# Reshaping a nanobody against SdhE, step by step

The target is the FAD assembly factor SdhE from Suttonella, or possibly one domain of it. The binding site is mostly helical, combining hydrophobic and acidic side chains, and extends to the loop at the end of the chain.

Target sequence: MNPRLKWLCRRGMKELDLLMESYLQQDYPQASKARQVAFEKLLGYQDPLILDLLFGRERDADAEVQALIDILHDYQVAKAGE

The binder is a 126-residue nanobody that starts as: QVQLVESGGGLVQPGGSLRLSCAASGSTFSKKAMGWYRQAPGKQRELVAHITRRDLTNYADSVKGRFTISRDNAKNTVYLQMNSLKPEDTAVYYCNEIGLGMEDGRIVPVPNEDSWGQGTQVTVSS

Folding the sequences together gives this model.
């Protein structure tokens, strides 16, 4: 796991930290280069924007970032029954 | 705006089965997580089962092993197969889109409050 990316996943909001770290650990190593670049771009956003995207209040013009948001949304919805 | 129409409810004996259907229109159904809720008299509406865009499923403990949620994206329809029904399952059943929201610092699944349909009554009586 890339320590720099793991540090960037630490945002001070527990639920968001867990979601980002889970993606970094489980999906990022096998993701396409385009998806990896999109994840690193997403990590550069401010938390309010990430939450707006995740909750569907906003859509990103970058299709790879939006596809990643949709994946993260599915992870969080699926987790709700645990 | 999504429009949701529930059907398939009825009166059944304990141990019986019903299959509920939810027809959706006015949205990109295949790009939405969907769920079934139920509301018994005097109780809050509760999430019973949900299914993601990628067909990952989840169930409330009270229905696990007895109910099965599924979707048919070609028909814009979500189903709830309800087996081994109990009197405690008596409620009005609603489907809805499932999004995400914030509750007490946690990210939780939330229904689209603007899209509730009429629901379908399920009554299980001996």
């Amino acid at each position: 796991m890339n320590p720099r990316l793991k540090w960037l996943c630490r945002r001070g909001m527990k639920e968001l930290d867990l979601l980002m770290e889970s993606y970094l650990q489980q999906d990022y190593p096998q993701a396409s280069k385009a998806r990896q670049v999109a994840f690193e771009k997403l990590l550069g956003y401010q938390d309010p924007l990430i939450l707006d995207l995740l909750f569907g209040r906003e859509r990103d013009a970058d299709a790879e970032v939006q596809a990643l948001i949709d994946i993260l949304h599915d992870y969080q919805v699926a987790k709700a029954g645990e | 705006q999504v429009q949701l129409v529930e059907s398939g409810g009825g009166l059944v004996q304990p141990g019986g089965s019903l299959r509920l259907s939810c027809a959706a229109s006015g949205s990109t159904f295949s790009k939405k997580a969907m769920g079934w809720y139920r509301q018994a008299p005097g109780k809050q509406r509760e999430l019973v089962a949900h299914i993601t865009r990628r067909d990952l499923t989840n169930y409330a403990d009270s229905v696990k092993g007895r109910f099965t949620i599924s979707r048919d994206n070609a028909k814009n329809t979500v189903y709830l197969q309800m087996n081994s029904l109990k009197p405690e399952d008596t409620a009005v059943y609603y489907c809805n889109e499932i999004g995400l929201g914030m509750e007490d610092g946690r990210i939780v699944p939330v229904p689209n409050e603007d899209s509730w349909g009429q629901g379908t009554q399920v009554t299980v009586s001996s």

Numbering runs sequentially along each chain and follows no antibody scheme. Initially, the binder's CDR2 loop lies along target residues D70 to G81, while CDR3 covers a patch including M13, E15, F55 and Q76.

All structures and binding effects here are computed, not measured. In each step, a script makes substitutions in the best design so far, called the reference.

## Step 1: L56->I

The binder's L56, in CDR2, rests against target A78. Here's what L56->I does to predicted affinity: it leaves it about unchanged, so the starting design remains the reference.

Isoleucine also reaches A78, suggesting that either shape can cover this small side chain. Elsewhere, binder R106 loses its salt bridge to target E15 at no evident cost.

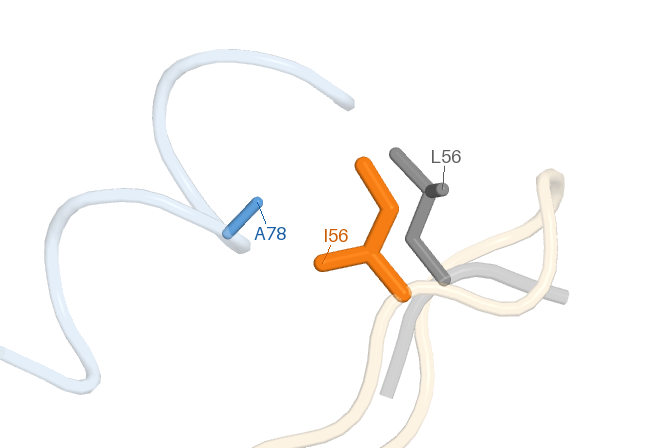
L56->I beside target A78, with the old side chain in gray, the new one in orange and the target in blue. Dashes in these pictures mark polar contacts in a single prediction; the text goes by what most predictions agree on, which may be fewer bonds.

## Step 2: T52->R and L100->I

Binder T52 touches target V77 and A78, while L100, in CDR3, nestles among target L54, F55, H73, Q76 and V77. If both substitutions are introduced, binding is expected to weaken greatly, and neither is kept.

The variant cannot be placed reliably on the target. Arginine's bulk or isoleucine's shape could be responsible, but their effects cannot be separated.

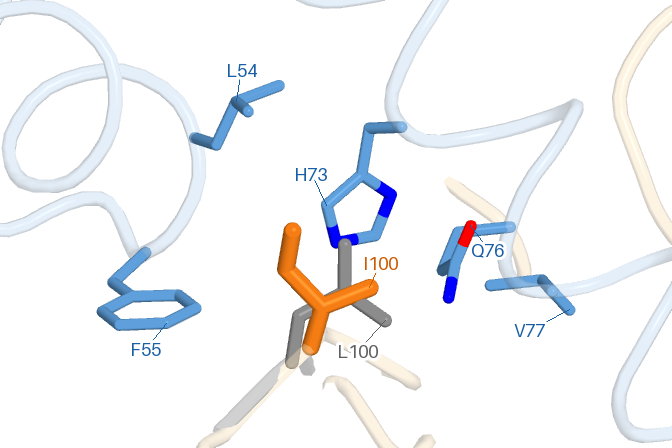
L100->I among target L54, F55, H73, Q76 and V77.

## Step 3: R53->G

Binder R53 forms a salt bridge with target D74 and a hydrogen bond to the D70 backbone. Compared with the reference, R53->G is predicted to roughly preserve affinity. The reference stays.

Glycine only grazes D74, but the backbone of binder R54 gains a hydrogen bond to it, which may compensate.

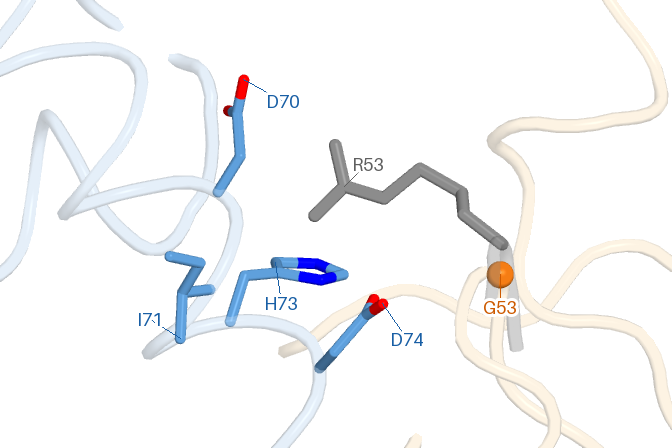
R53->G near target D70, I71, H73 and D74.

## Step 4: R53->G and R54->F

Both binder arginines pair with target D74, and R54 also leans on I71. Replacing them together appears highly detrimental to modelled binding, and the pair is dropped.

No dependable binding geometry emerges. Since R53->G alone is tolerated, the trouble probably comes from adding phenylalanine, at least beside a flexible glycine.

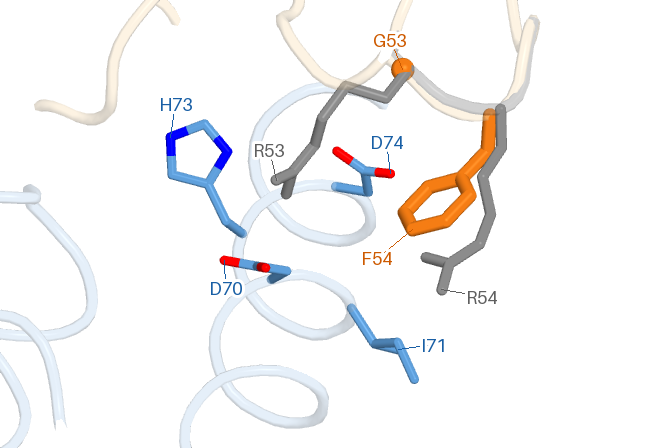
R53->G and R54->F laid onto the earlier design's pose, near target D70, I71, H73 and D74.

## Step 5: G101->D

Binder G101, in CDR3, just brushes target F55. As a variant of the reference, G101->D is predicted to be about as effective a binder, and it is not adopted.

The aspartate forms a salt bridge with target R57. The cost of pulling water away from both charges may cancel their attraction.

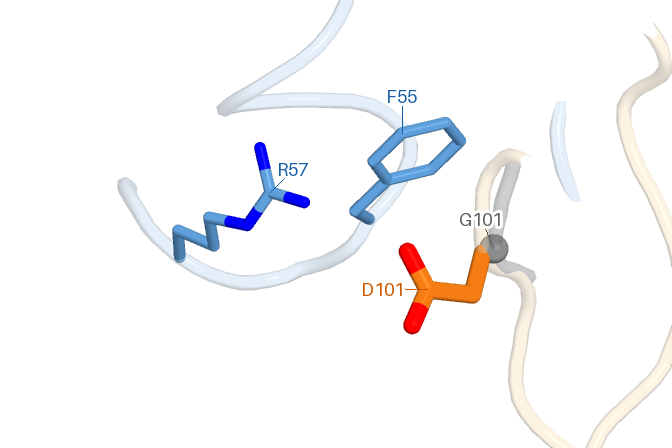
G101->D beside target F55 and R57.

## Step 6: L100->F

Binder L100 fits between target L54 and F55 and the helix carrying H73, Q76 and V77. Here's what L100->F does: it sharply lowers computed affinity, so leucine stays.

The complex is too uncertain to read contacts from. A rigid aromatic ring may be too large for this space.

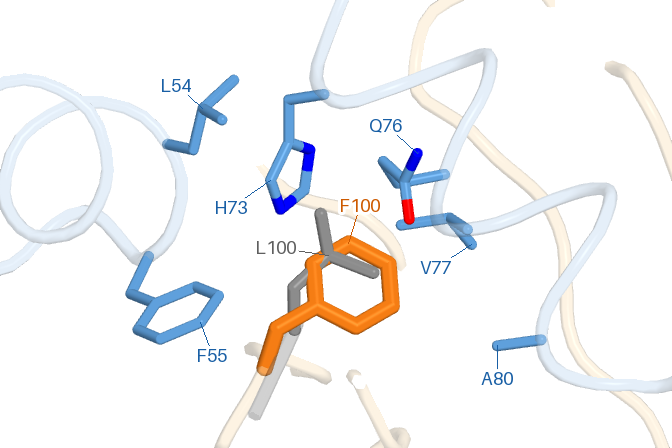
L100->F among target L54, F55, H73, Q76, V77 and A80.

## Step 7: R53->K and L100->D

Binder R53 engages target D70 and D74, while L100 covers the patch around F55. If these substitutions are introduced, binding is predicted to weaken. Both are discarded.

The binder's placement is again unresolved. Lysine preserves the positive charge, whereas aspartate would bring a charge against hydrophobic groups. That makes L100->D the likelier cause, though it is not tested alone.

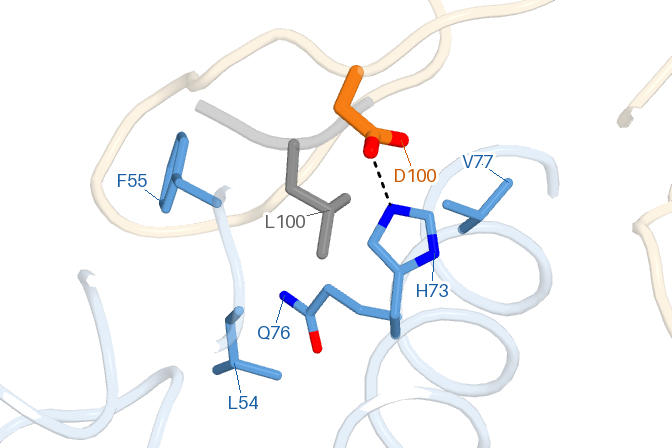
L100->D among target L54, F55, H73, Q76 and V77.

## Step 8: H50->R

Binder H50, in CDR2, touches target V77 and hydrogen-bonds to its backbone. Compared with the reference, H50->R is predicted to enhance affinity, and this variant becomes the new reference.

Arginine bonds to the backbones of both V77 and A80. Its length and hydrogen-bond donors probably suit the carbonyls exposed where the target helix ends. Binder L56 also gains contact with target D74 and Y75, while R106 loses its salt bridge to E15.

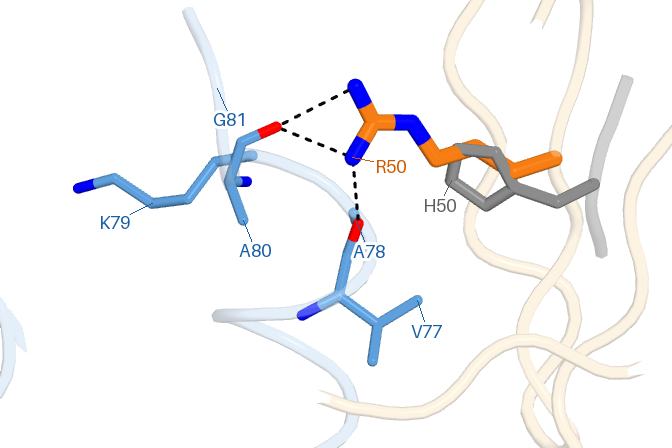
H50->R beside target V77, A78, K79, A80 and G81.

## Step 9: L100->T

Binder L100 lies against the hydrophobic surface at target L54 and F55. L100->T appears severely detrimental to predicted binding and is rejected.

No trustworthy arrangement of the complex is found. Threonine is shorter and carries a hydroxyl, which plausibly sits poorly in these greasy surroundings.

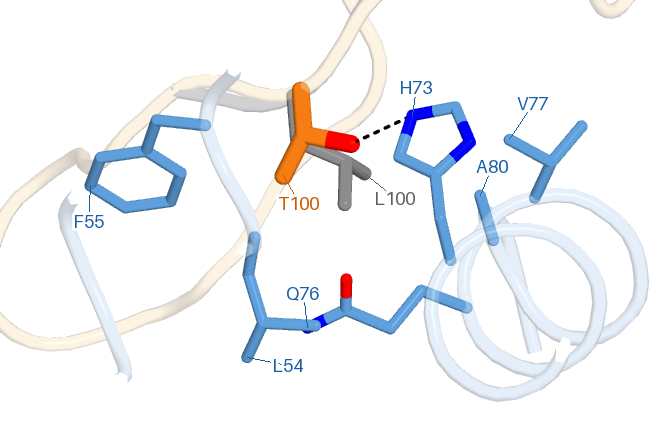
L100->T among target L54, F55, H73, Q76, V77 and A80.

## Step 10: R54->Y

Binder R54 now touches target D70 and I71 and forms a salt bridge with D74. The R54->Y variant is expected to bind about as well as the reference, which stays in place.

Tyrosine still lies against I71 and D74, and its backbone still bonds to D74. Binder R53 loses its own salt bridge to D74, but its backbone and T52 gain hydrogen bonds there. Neutral donors seem able to stand in for charge.

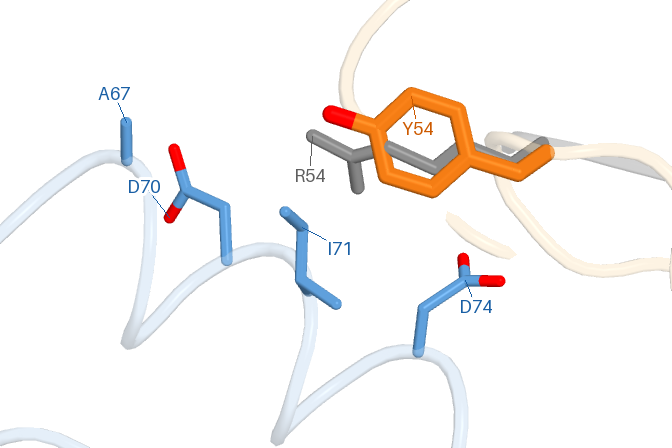
R54->Y near target A67, D70, I71 and D74.

## Step 11: G105->L

Binder G105, in CDR3, makes only glancing contact with target M13. Here's what G105->L does: it keeps predicted affinity about level, and it is not carried forward.

Leucine engages M13 no more than glycine does, so its extra hydrophobic surface probably goes unused.

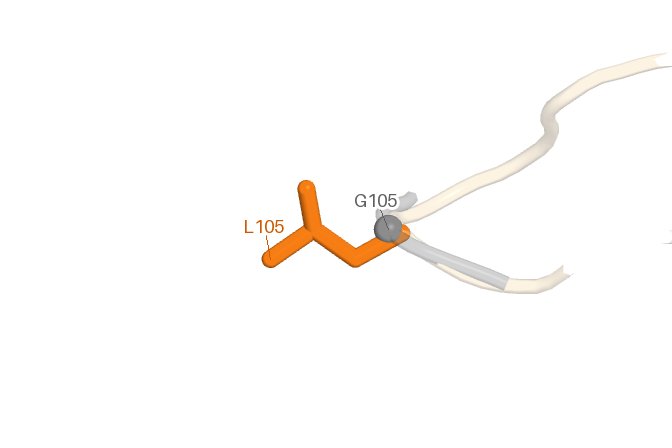
G105->L, with no target residue close enough to be drawn.

## Step 12: R106->Q and I107->L

Binder R106 now scarcely reaches target E15. Its neighbor I107 contacts target M13, E15, F55 and Q76, and bonds to E15 through its own backbone. With both substitutions, binding is expected to weaken, so the reference holds.

Glutamine remains peripheral, while leucine loses M13 and the hydrogen bond. Binder R54 also loses its salt bridge to D74. The local losses suggest a poorer fit at 107, though R106->Q may contribute.

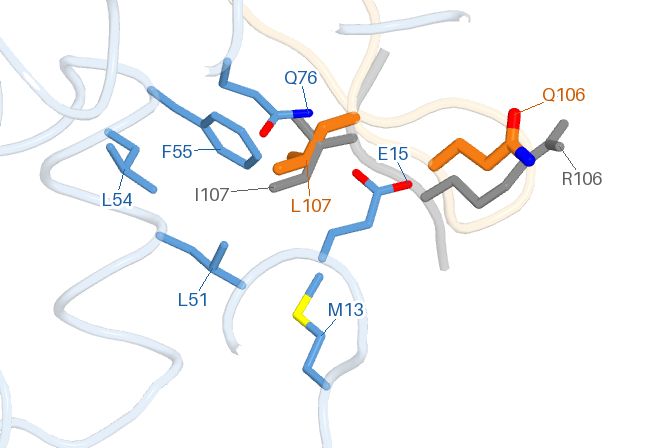
R106->Q and I107->L near target M13, E15, L51, L54, F55 and Q76.

## Step 13: I107->F

Binder I107 spans target M13, E15, F55 and Q76. I107->F appears beneficial to modelled binding, and it joins H50->R in the reference.

Phenylalanine gives up M13 but retains the other partners, reaches target L51 and adds a backbone-to-backbone hydrogen bond with G81. Binder I98 also meets target V77. The larger ring likely fills this hydrophobic patch more completely.

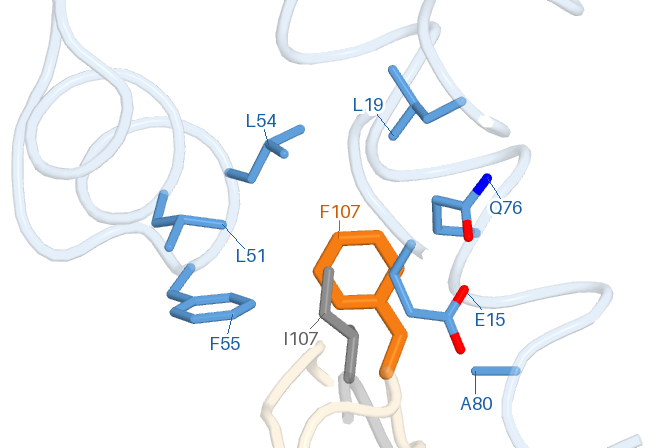
I107->F among target E15, L19, L51, L54, F55, Q76 and A80.

## Step 14: R53->Q and P109->V

Binder R53 now has salt bridges to target D70 and D74 and a hydrogen bond to H73, while P109, in CDR3, rests on target A80. The double variant is predicted to be a stronger binder, and both substitutions enter the reference.

Q53 bonds to D74 through its backbone. V109 touches V77 and A80 and hydrogen-bonds to the G81 backbone, possibly using the amide hydrogen that proline lacks. Binder T52 gains a bond to D74 as R54 loses its salt bridge, and framework residue L47 picks up target E82. Neither substitution can be credited alone.

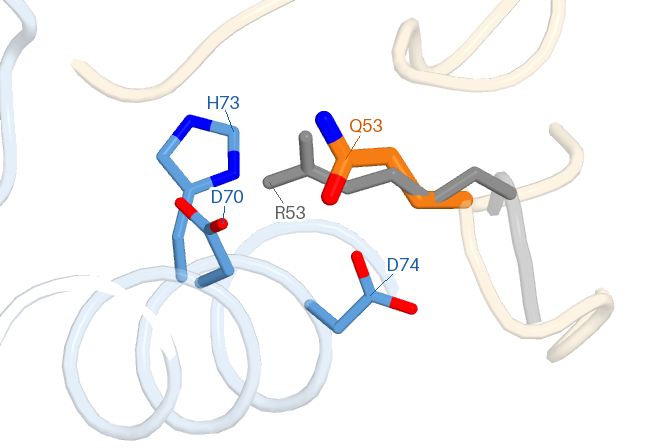
R53->Q near target D70, H73 and D74.

## Step 15: D55->N

Binder D55, in CDR2, sits at the fringe of target D74. Here's what D55->N does: it leaves computed affinity essentially unchanged, and the reference stands.

Asparagine finds no lasting partner. Removing a negative charge near D74 might sound helpful, but this position is probably too peripheral to matter.

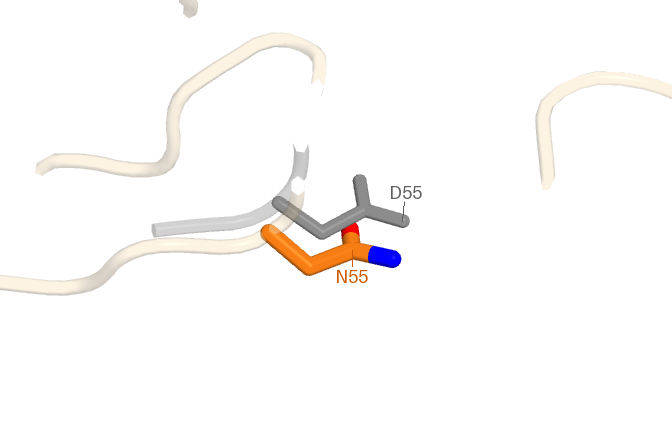
D55->N, with no target residue near enough to be shown.

## Step 16: L56->M and L100->V

Binder L56 lies against target Y75 and A78, and L100 now touches F55 and Q76. If both are replaced, predicted binding stays about the same, so the leucines remain.

Methionine adds target D74. Valine adds H73 and V77, with a backbone hydrogen bond to H73. These extra contacts bring no clear gain, but nonpolar, nonaromatic replacements seem acceptable in this version of the binder.

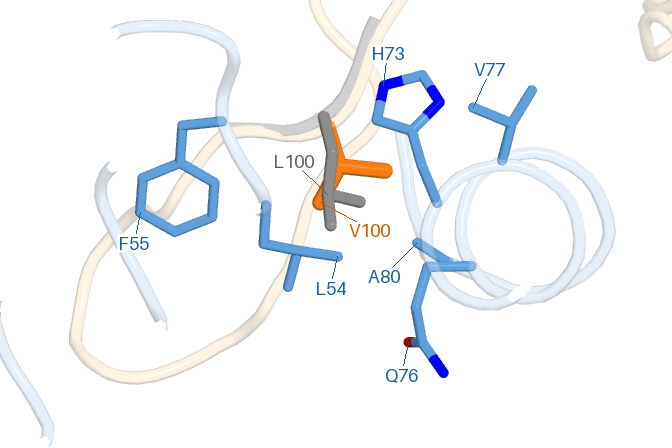
L100->V among target L54, F55, H73, Q76, V77 and A80.

## Step 17: L56->F and I98->F

Binder L56 contacts target Y75 and A78, while I98, in CDR3, touches V77. Compared with the reference, this pair is predicted to reduce affinity greatly, and it is set aside.

F98 still meets V77, but F56 has no stable contact. Binder L47 lets go of target E82, and T52 of A78. One or both rings may push the binder out of position.

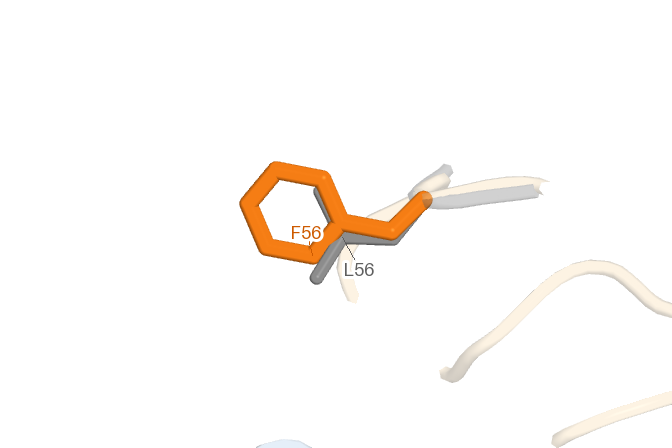
L56->F, with the old binder laid onto the new pose and no target residue close enough to be drawn.

## The resulting design

The best design carries H50->R, R53->Q, I107->F and P109->V. It is predicted to bind far better than the start, with a confidently modelled interface.

Final sequence: QVQLVESGGGLVQPGGSLRLSCAASGSTFSKKAMGWYRQAPGKQRELVARITQRDLTNYADSVKGRFTISRDNAKNTVYLQMNSLKPEDTAVYYCNEIGLGMEDGRFVVVPNEDSWGQGTQVTVSS

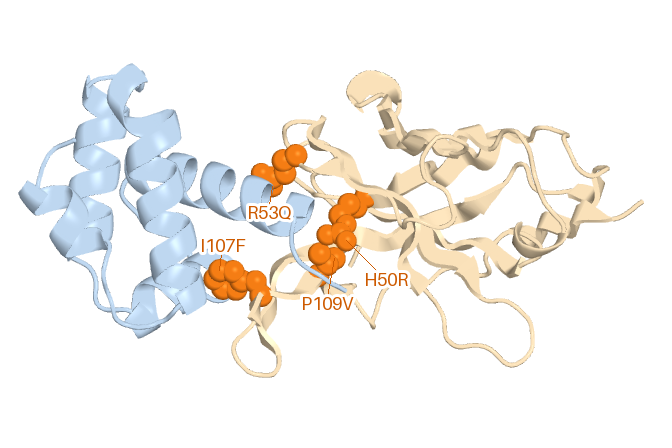
The whole final complex, with the target in pale blue, the binder in pale orange and side chains that differ from the start as orange spheres.

## What this target wants from a binder

In CDR2, the predictions favor hydrogen bonds along the target's last helix. A long donor, arginine, at binder position 50 reaches the backbone of target V77 and A80, while N58 bonds to that of A78. Binder T52 and the backbone at 53 and 54 can hold target D74 without a salt bridge. Position 56 accepts leucine, isoleucine or methionine against target A78.

In CDR3, they favor well-fitted hydrophobic side chains around target F55: phenylalanine at 107 and leucine at 100, alongside the unchanged M102. Valine at 100 is tolerated in a later design, together with L56->M. Valine at 109, introduced with glutamine at 53, joins F107 and L47 in holding the target's tail through backbone hydrogen bonds.

The predictions argue against an aromatic or polar residue at binder position 100. They also disfavor the pairs T52->R with L100->I, R53->G with R54->F, R106->Q with I107->L, and L56->F with I98->F. The substitutions tried at peripheral positions 55, 101 and 105 offer no clear predicted gain, even when one adds a salt bridge.